Engineer: The target is the RQC P-site tRNA stabilizing factor from Desulfurellales: MRLDQFLKETRIIKRRTLAKQMCDEGFVLINSKKAKASYEVKIGDIIDIYFKQKKIKYRIESIPQKGTRKNEASEYYTLLGEEYYE

The starting binder is an antibody Fv, numbered sequentially along each chain: VH: QVQLVESGGGVVRPGRSLRLSCAASGFTFSDYSMNWVRQAPGKGLEWVAYISKGSKRKYYRDSVKGRFTISRDDSKNTLYLQMNSLRTEDTAVYYCARNGQIKYRGKTIDTGMDVWGLGTTVTVSS VL: DIVMTQSPLSLSVTPGEPASISCRSSQSLLISDSPALLDWYLQKPGHSPQLLIYLVSNRASGVPDRFSGSGSGTEYTLKISRVEAEDVGVYYCMQSLFVPPTFGQGTKLEIK

Co-folded model of the target and the binder:
């Protein structure tokens, strides 16, 4: 599954176009490296998402199937924490 | 008295440059992140640029990236906006604004823009 | 960019009556257990903007308690319990979680 699709399906980023934009602008890292929206996500990958004044870290626990129900979106990742810049 | 005072606005032709200044007083300027916000005649508020304390992080709206540069001189308590390659759509009142702060889980975080200047007018016309 | 959509865009209120302004974000502003970075500003005619509410529901210094903010996720509301003549102006919501920070389009409040 593409990174931008994973972010949308799990509702971390509601819209796929916003998820793609954030990847293209370098606000999304996989395993501490900048990642393209097209990156194929793997179980155990660490996602860092950079916001205006903080970053949020997630671990991928499972990969959703395309077209699955929305009610279990948060079961696909663990929120590891948040860190405010400086 | 906490105060922000903008200057450097004027009337210029497209393609020219202007440098805006914002003089801060009444608070420890170096402890706060700062913004430029603009308002075109008869229009709403539009965020332009942000600079963190220590100048470690800078953000720009897409329409000004590569043309505008935000900077600060903490020794002079002054915020700057260098505006190059000005366009008619940059015509606006430009406000300097300070982010407030709160403590959250042992860290100081930015909150809303709690101090605003009076604005300086930039007019770009041919 | 995150679109902040205000409703209504204009409202006319009899003095002493309540007013309510909504702000909807195109993306949830609750992405962790920390408070949503959602503010409200008032720009009175001929003046600079002033902060009313920060972090959804906290009143800025000097703001009367007739102003209150609430909301979660994508839906946020500013309420004025009893509108006074000095409340005339344009109200803006703003999110500052995502880059770029974005304002709503504004809600003009007038007195009938």
């Amino acid at each position: 599954m593409r990174l931008d699709q994973f972010l949308k399906e799990t509702r971390i980023i509601k819209r796929r176009t916003l998820a793609k934009q954030m990847c293209d602008e370098g606000f999304v890292l996989i395993n501490s490296k900048k990642a393209k929206a097209s990156y194929e996500v793997k179980i155990g990958d660490i996602i860092d998402i950079y916001f205006k004044q903080k970053k949020i870290k997630y671990r991928i626990e499972s990969i959703p199937q395309k077209g699955t129900r929305k009610n279990e979106a948060s079961e696909y990742y663990t929120l590891l924490g948040e860190e405010y810049y400086e | 008295q906490v105060q922000l005072v903008e200057s450097g606005g004027g009337v210029v032709r497209p393609g020219r440059s202007l440098r805006l200044s914002c003089a801060a007083s009444g608070f420890t300027f170096s402890d706060y992140s700062m913004n430029w916000v603009r308002q075109a005649p008869g229009k709403g508020l539009e965020w332009v640029a942000y600079i963190s304390k220590g100048s470690k992080r800078k953000y720009y709206r897409d329409s000004v990236k590569g043309r505008f540069t935000i900077s600060r001189d903490d020794s002079k308590n002054t915020l700057y906006l260098q505006m190059n390659s000005l366009r008619t759509e940059d015509t606006a009142v430009y406000y300097c604004a300070r982010n407030g702060q709160i403590k959250y889980r042992g860290k100081t975080i930015d909150t809303g823009m709690d101090v605003w200047g009076l604005g300086t007018t930039v007019t770009v016309s041919s | 960019d995150i679109v902040m959509t205000q409703s209504p865009l204009s409202l006319s209120v009899t003095p002493g009556e309540p007013a309510s302004i909504s702000c909807r974000s195109s993306q949830s502003l609750l992405i962790s257990d920390s408070p949503a970075l959602l503010d409200w500003y008032l720009q009175k005619p001929g003046h600079s903007p002033q902060l009313l509410i920060y972090l959804v529901s906290n009143r800025a210094s000097g703001v009367p308690d007739r102003f209150s903010g609430s909301g979660s996720g994508t839906e946020y509301t500013l309420k004025i319990s009893r509108v006074e003549a000095e409340d005339v102006g344009v109200y803006y919501c703003m999110q500052s979680l995502f880059v770029p920070p974005t304002f709503g389009q504004g809600t003009k409040l007038e007195i009938k």

How does it sit?

Analyst: All structures and outcomes here are computed, not measured. Light Leu97 and Phe98 of CDR-L3 and light Ile31 of CDR-L1 gather around target Phe51. Heavy Tyr59 holds target Lys52, while CDR-H3 rests against target Tyr84. Each round mutates the parent, the best design so far.

Engineer: Heavy Lys107 grazes target Tyr84, and light Phe98 lies against target Met22 and Phe51. What do isoleucine and glutamine in their respective places do to the strength of the complex?

Analyst: They weaken it greatly in the prediction. No reliable pose emerges, so lost aromatic packing is only a possible cause.

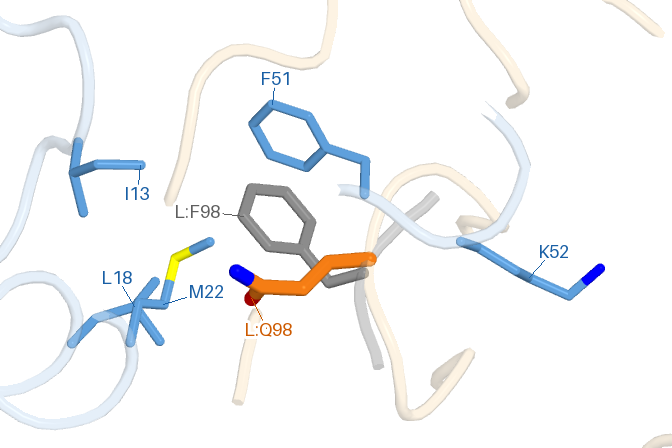
Glutamine in place of light Phe98 near target Met22 and Phe51, with the old side chain gray, the new orange and target residues blue. Dashes in these pictures mark polar contacts in a single prediction; only those that persist from model to model count as bonds in the text.

Engineer: Does arginine in place of heavy Lys53, which hardly reaches target Glu86, reduce affinity?

Analyst: No, predicted affinity seems steady, and the parent stays. Arginine forms a salt bridge with target Glu86, perhaps too exposed to add much.

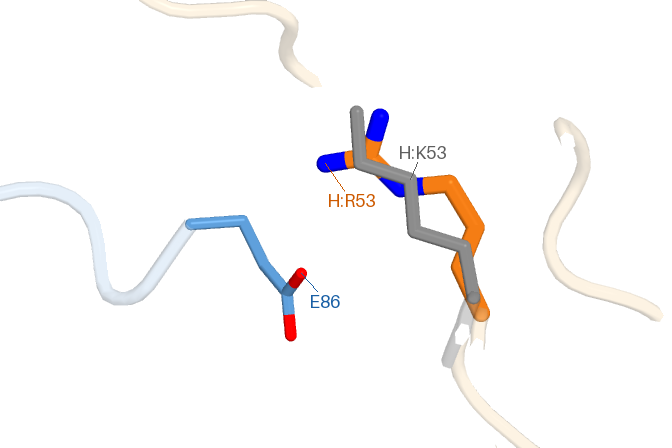
Arginine in place of heavy Lys53, beside target Glu86.

Engineer: Light Ile31 contacts target Phe51, Ile56 and Tyr58, light Asp33 sits near target Glu82, and light Ser34 hydrogen-bonds to target Lys54 and Glu82. With leucine, lysine and aspartate in their respective places, does the binder become less sticky?

Analyst: No, it is predicted to be stickier, and all three carry forward. Leucine packs against target Ile12 and Phe51, keeping the backbone bond to Tyr58, while aspartate bonds to target Tyr84 and, through backbone, Glu82. Lysine may relieve repulsion, though the new aspartate also neighbors that glutamate. No mutation earns individual credit.

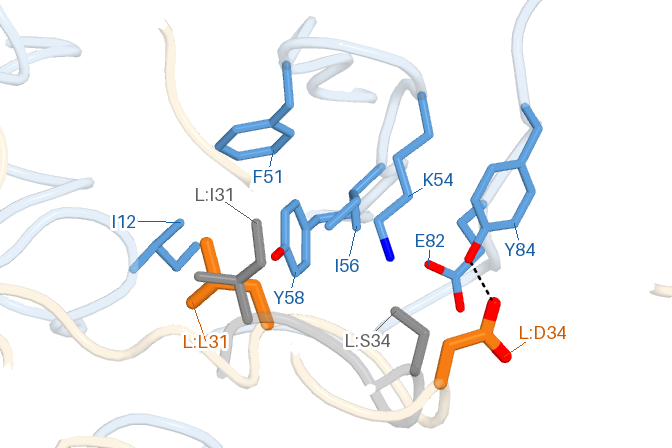
Leucine and aspartate in place of light Ile31 and Ser34, with target Ile12, Phe51, Glu82 and Tyr84.

Engineer: Heavy Ile109 touches target Tyr84, light Ser32 meets target Ile56, Leu79 and Glu82, and light Pro101 touches target Lys52. What do valine, tyrosine and glutamate, respectively, do to the complex?

Analyst: They weaken predicted binding sharply. Glutamate gains a salt bridge to target Lys52, but light Leu31 loses its bond to target Tyr58. The bulky tyrosine or the missing proline may distort a loop.

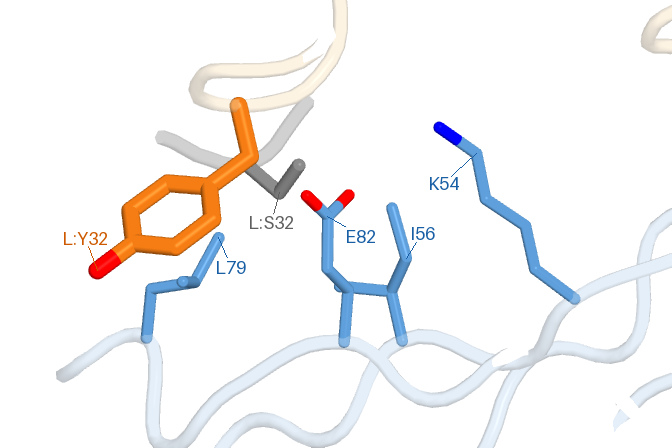
Tyrosine in place of light Ser32, near target Leu79 and Glu82.

Engineer: Heavy Arg57 rests on target Tyr85, light Lys33 skims target Leu79 and Glu82, and light Val99 meets target Lys52. Do asparagine, leucine and aspartate, respectively, reduce affinity?

Analyst: Yes, computed affinity falls steeply. Asparagine and aspartate make no lasting contact, so lost packing is a plausible cause.

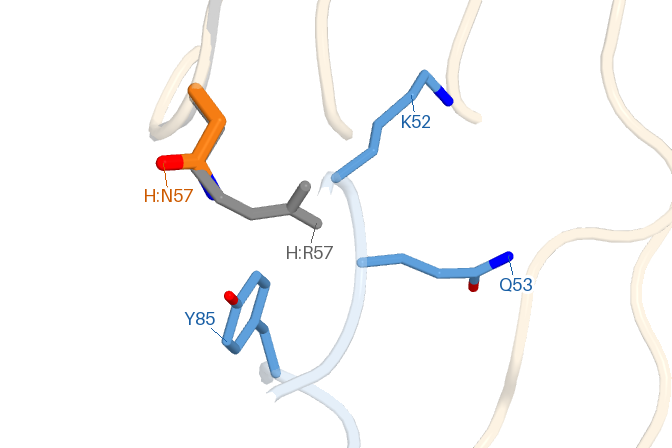
Asparagine in place of heavy Arg57, near target Lys52 and Tyr85.

Engineer: Light Leu97 presses on target Phe51 and shares a backbone hydrogen bond with target Lys52. With methionine in its place, is the binder less sticky?

Analyst: Yes, less sticky by prediction. Both contacts persist and methionine reaches target Lys54, but light Leu31 loses its bond to target Tyr58. Branched leucine probably fits more snugly.

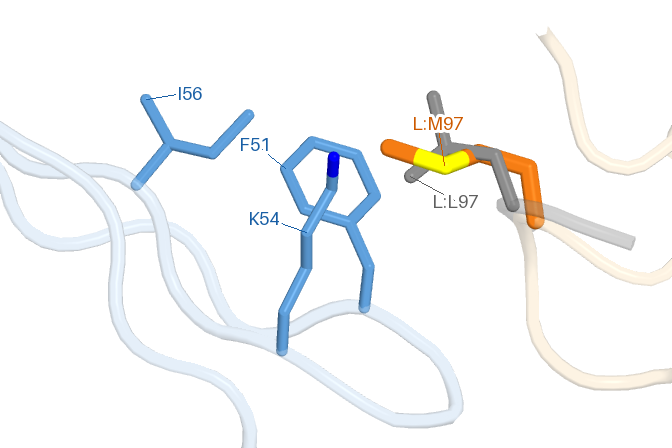
Methionine in place of light Leu97, near target Phe51 and Lys54.

Engineer: Heavy Tyr59 and Asp110 hydrogen-bond to target Lys52 and Gln53, respectively. What do glutamine and lysine in their places, plus aspartate in place of light Leu97 on target Phe51, do to the complex?

Analyst: It is predicted to be far weaker. Without a dependable pose, contacts cannot explain why.

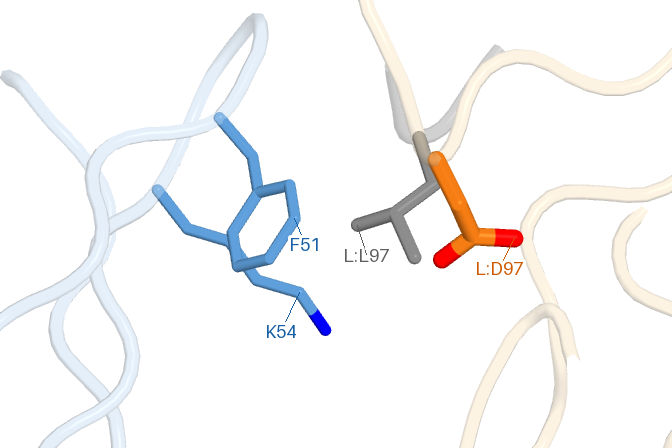
Aspartate in place of light Leu97, overlaid on the parent's pose near target Phe51 and Lys54.

Engineer: Light Ser32 touches target Ile56 and Leu79 and bonds to Glu82. Does glycine in its place reduce affinity?

Analyst: No, predicted affinity increases, making this the parent. Glycine makes little contact, but light Lys33 now lies against target Leu79 and gains a backbone bond to Glu82. Added flexibility may let the loop settle.

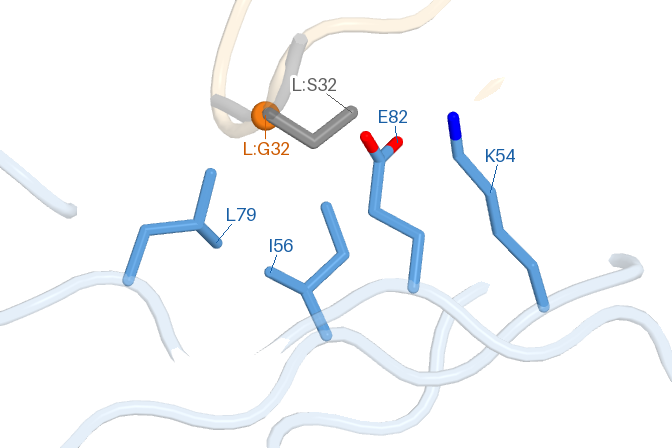
Glycine in place of light Ser32, near target Ile56, Leu79 and Glu82.

Engineer: With only aspartate in place of light Leu97, the partner of target Phe51, is the binder less sticky?

Analyst: Yes, far less in the prediction. The backbone bond to target Lys52 survives, but packing against Phe51 disappears. A charge likely suits that nonpolar surface poorly.

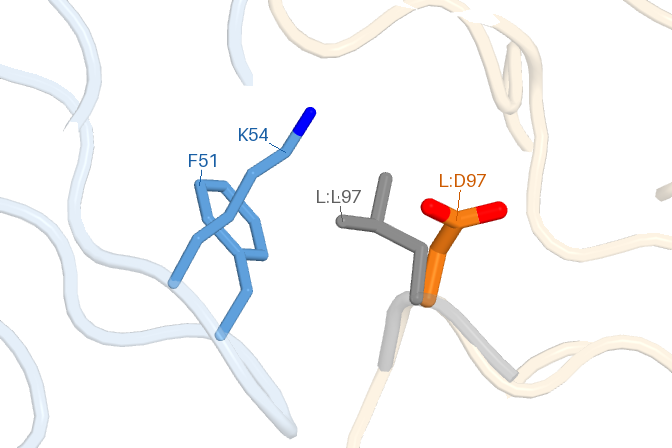
Aspartate in place of light Leu97, near target Phe51 and Lys54.

Engineer: Heavy Gly54 has no stable contact, and light Leu37 just brushes target Gln53. What do arginine and glutamate, respectively, do to the complex?

Analyst: They strengthen it, as modelled, and both carry forward. Glutamate hydrogen-bonds to target Gln53, plausibly suiting its amide better, while arginine finds no steady partner. Neither is tested alone.

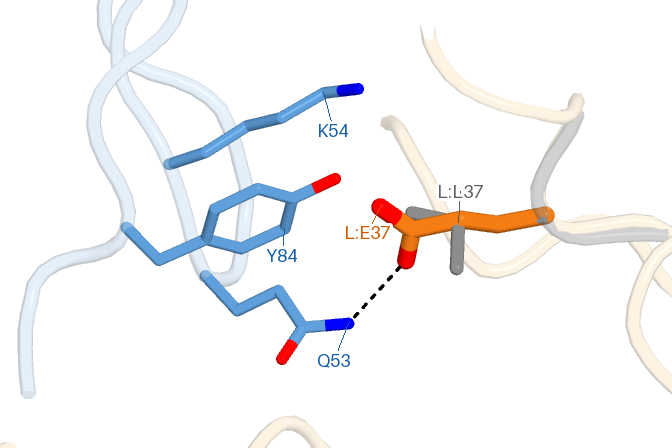
Glutamate in place of light Leu37, beside target Gln53.

Engineer: Heavy Ile109 meets target Tyr84, while light Leu31 and Leu97 share target Phe51. Do phenylalanine, methionine and tyrosine, respectively, reduce affinity?

Analyst: Yes, predicted affinity drops greatly. Those contacts remain and tyrosine bonds to target Lys54, though light Phe98 leaves target Ile13. The contacts hardly explain so large a loss.

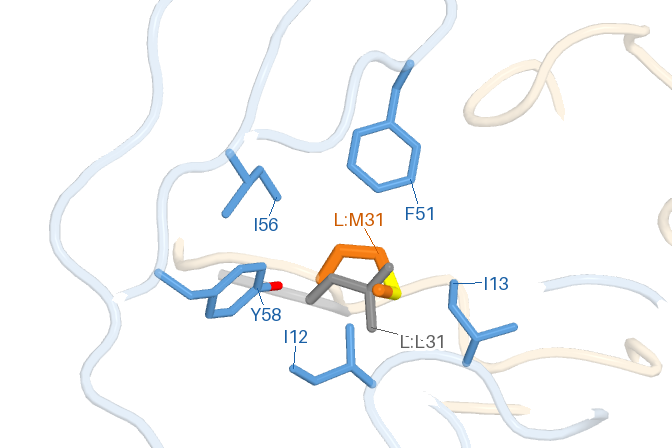
Methionine in place of light Leu31, near target Ile12, Phe51 and Tyr58.

Engineer: Light Leu97 and Val99 lean on target Phe51 and Lys52. With aspartate and alanine in their respective places, is the binder less sticky?

Analyst: Yes, it is expected to be much less sticky. Alanine still reaches target Lys52, but aspartate again loses Phe51, probably the main cost given its effect alone.

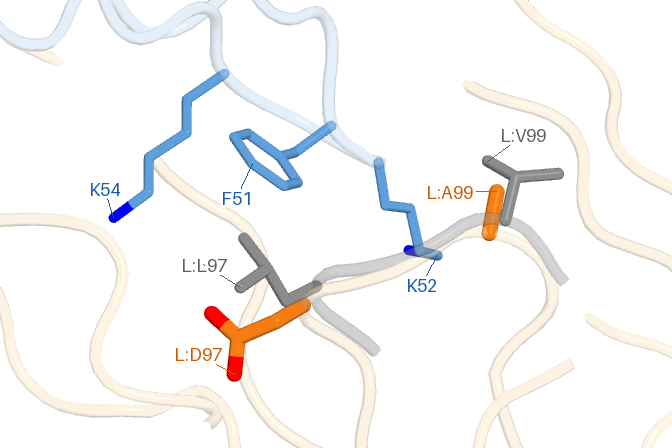
Aspartate and alanine in place of light Leu97 and Val99, near target Phe51 and Lys52.

Engineer: What does tryptophan in place of light Leu97, against target Phe51, do to the complex?

Analyst: It weakens modelled binding severely. The ring lies against target Lys54 instead, and light Leu31 loses target Ile12 and Tyr58. It appears too large for the site.

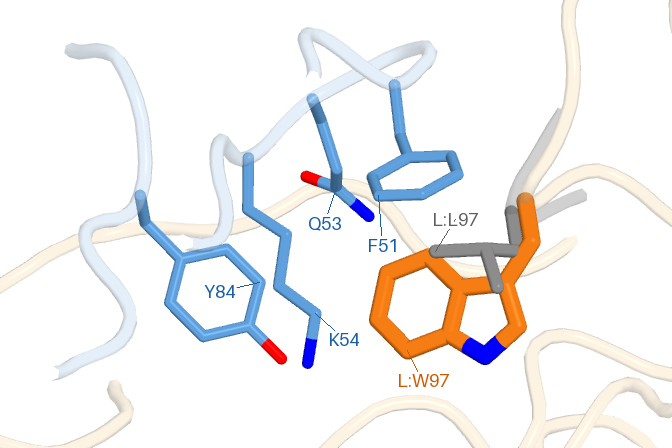
Tryptophan in place of light Leu97, near target Phe51 and Lys54.

Engineer: Heavy Gln101 lacks a steady contact, while light Leu31 meets target Ile12, Phe51 and Tyr58. Do histidine and phenylalanine, respectively, reduce affinity?

Analyst: Yes, computed affinity seems to decrease. Phenylalanine adds target Ile56 but loses the backbone bond to Tyr58, so its bulk may displace CDR-L1. Histidine could also contribute.

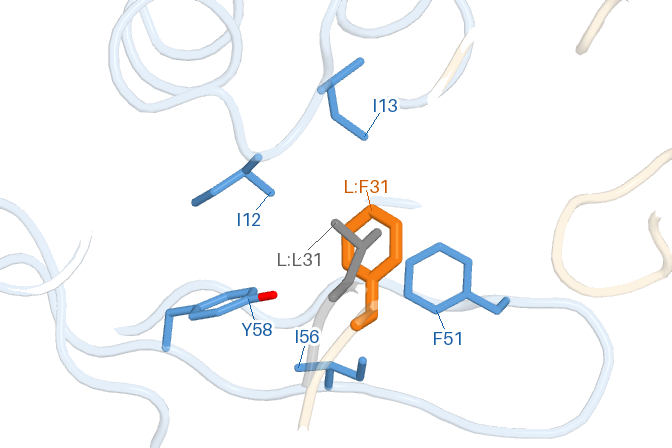
Phenylalanine in place of light Leu31, near target Phe51, Ile56 and Tyr58.

Engineer: Light Gln27 bonds to the backbone of target Ile12 and Lys14, light Glu37 bonds to target Gln53, and light Val99 touches target Lys52. With aspartate, methionine and aspartate, respectively, is the binder less sticky?

Analyst: Yes, far less by prediction. Light Asp27 shifts its bonds to target Lys14 and Arg15, methionine trades a hydrogen bond for packing, and light Asp99 scarcely reaches target Lys52. Any of these could matter.

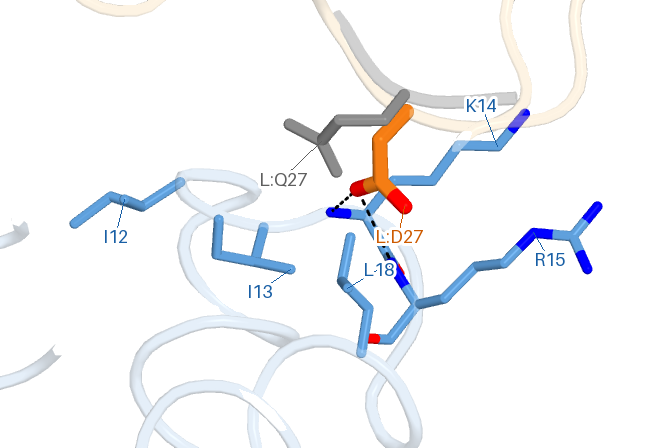
Aspartate in place of light Gln27, near target Ile12, Lys14 and Arg15.

Engineer: Heavy Tyr104 and light Asp34 contact target Tyr84, and light Glu37 bonds to target Gln53. What do tryptophan, glutamate and proline, respectively, do to the complex?

Analyst: They greatly weaken predicted binding. Tryptophan keeps its contact, but the light chain's hydrogen bonds to both target residues vanish, which may account for the loss.

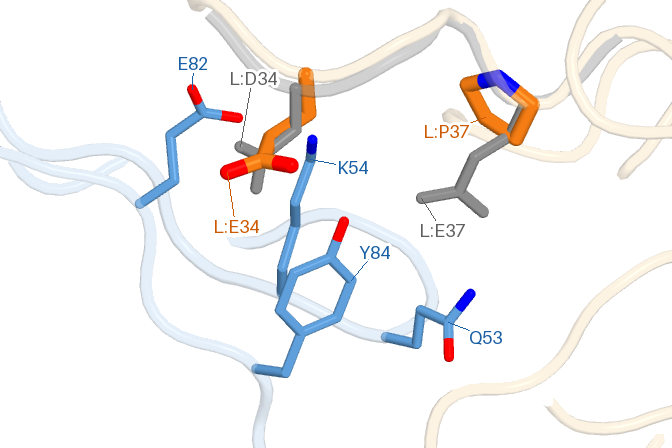
Glutamate and proline in place of light Asp34 and Glu37, near target Gln53 and Tyr84.

Engineer: Does leucine in place of both heavy Tyr104 and Ile109, which rest on target Tyr84, reduce affinity?

Analyst: No, predicted affinity seems steady, and the parent stays. Both leucines cover target Tyr84, suggesting that nonpolar contact suffices there.

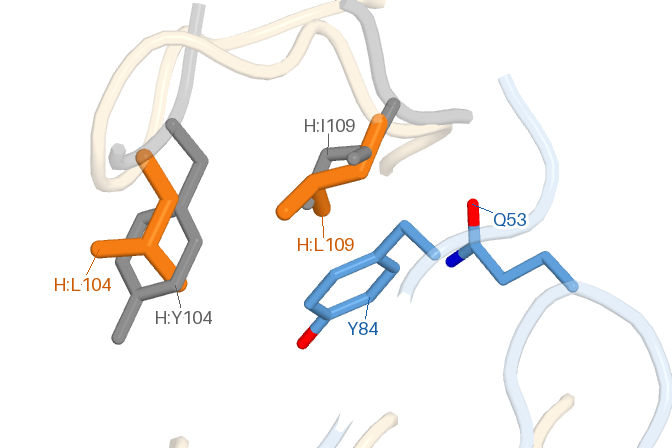
Leucines in place of heavy Tyr104 and Ile109, near target Gln53 and Tyr84.

Engineer: Which design is best overall?

Analyst: The current parent, with heavy Arg54 and light Leu31, Gly32, Lys33, Asp34 and Glu37. It has a confidently modelled interface and is predicted to bind far better than the start: VH: QVQLVESGGGVVRPGRSLRLSCAASGFTFSDYSMNWVRQAPGKGLEWVAYISKRSKRKYYRDSVKGRFTISRDDSKNTLYLQMNSLRTEDTAVYYCARNGQIKYRGKTIDTGMDVWGLGTTVTVSS VL: DIVMTQSPLSLSVTPGEPASISCRSSQSLLLGKDPAELDWYLQKPGHSPQLLIYLVSNRASGVPDRFSGSGSGTEYTLKISRVEAEDVGVYYCMQSLFVPPTFGQGTKLEIK

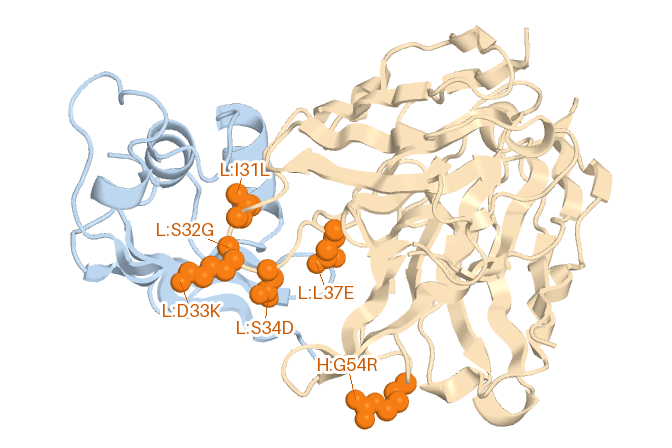
The final complex, with the target pale blue, the binder pale orange and side chains that differ from the start as orange spheres.

Engineer: What does this target want from a binder?

Analyst: The predictions favor a closely fitted nonpolar cluster around target Phe51, formed by light Leu31, Leu97 and Phe98. The evidence is clearest at light Leu97, where methionine, aspartate and tryptophan each lose on their own.

Around that core, they favor flexible light Gly32 and designs that keep the hydrogen bonds from light Gln27 to the target backbone, light Asp34 to target Tyr84, light Glu37 to target Gln53 and heavy Tyr59 to target Lys52. At heavy 104 and 109, leucines serve about as well as the original residues.

They argue against negative charge or extra bulk at light 97 and, less certainly because the mutations come in groups, against aromatic rings at light 31 and 32 or aspartate at light 99. An added salt bridge alone is no assurance of better predicted binding.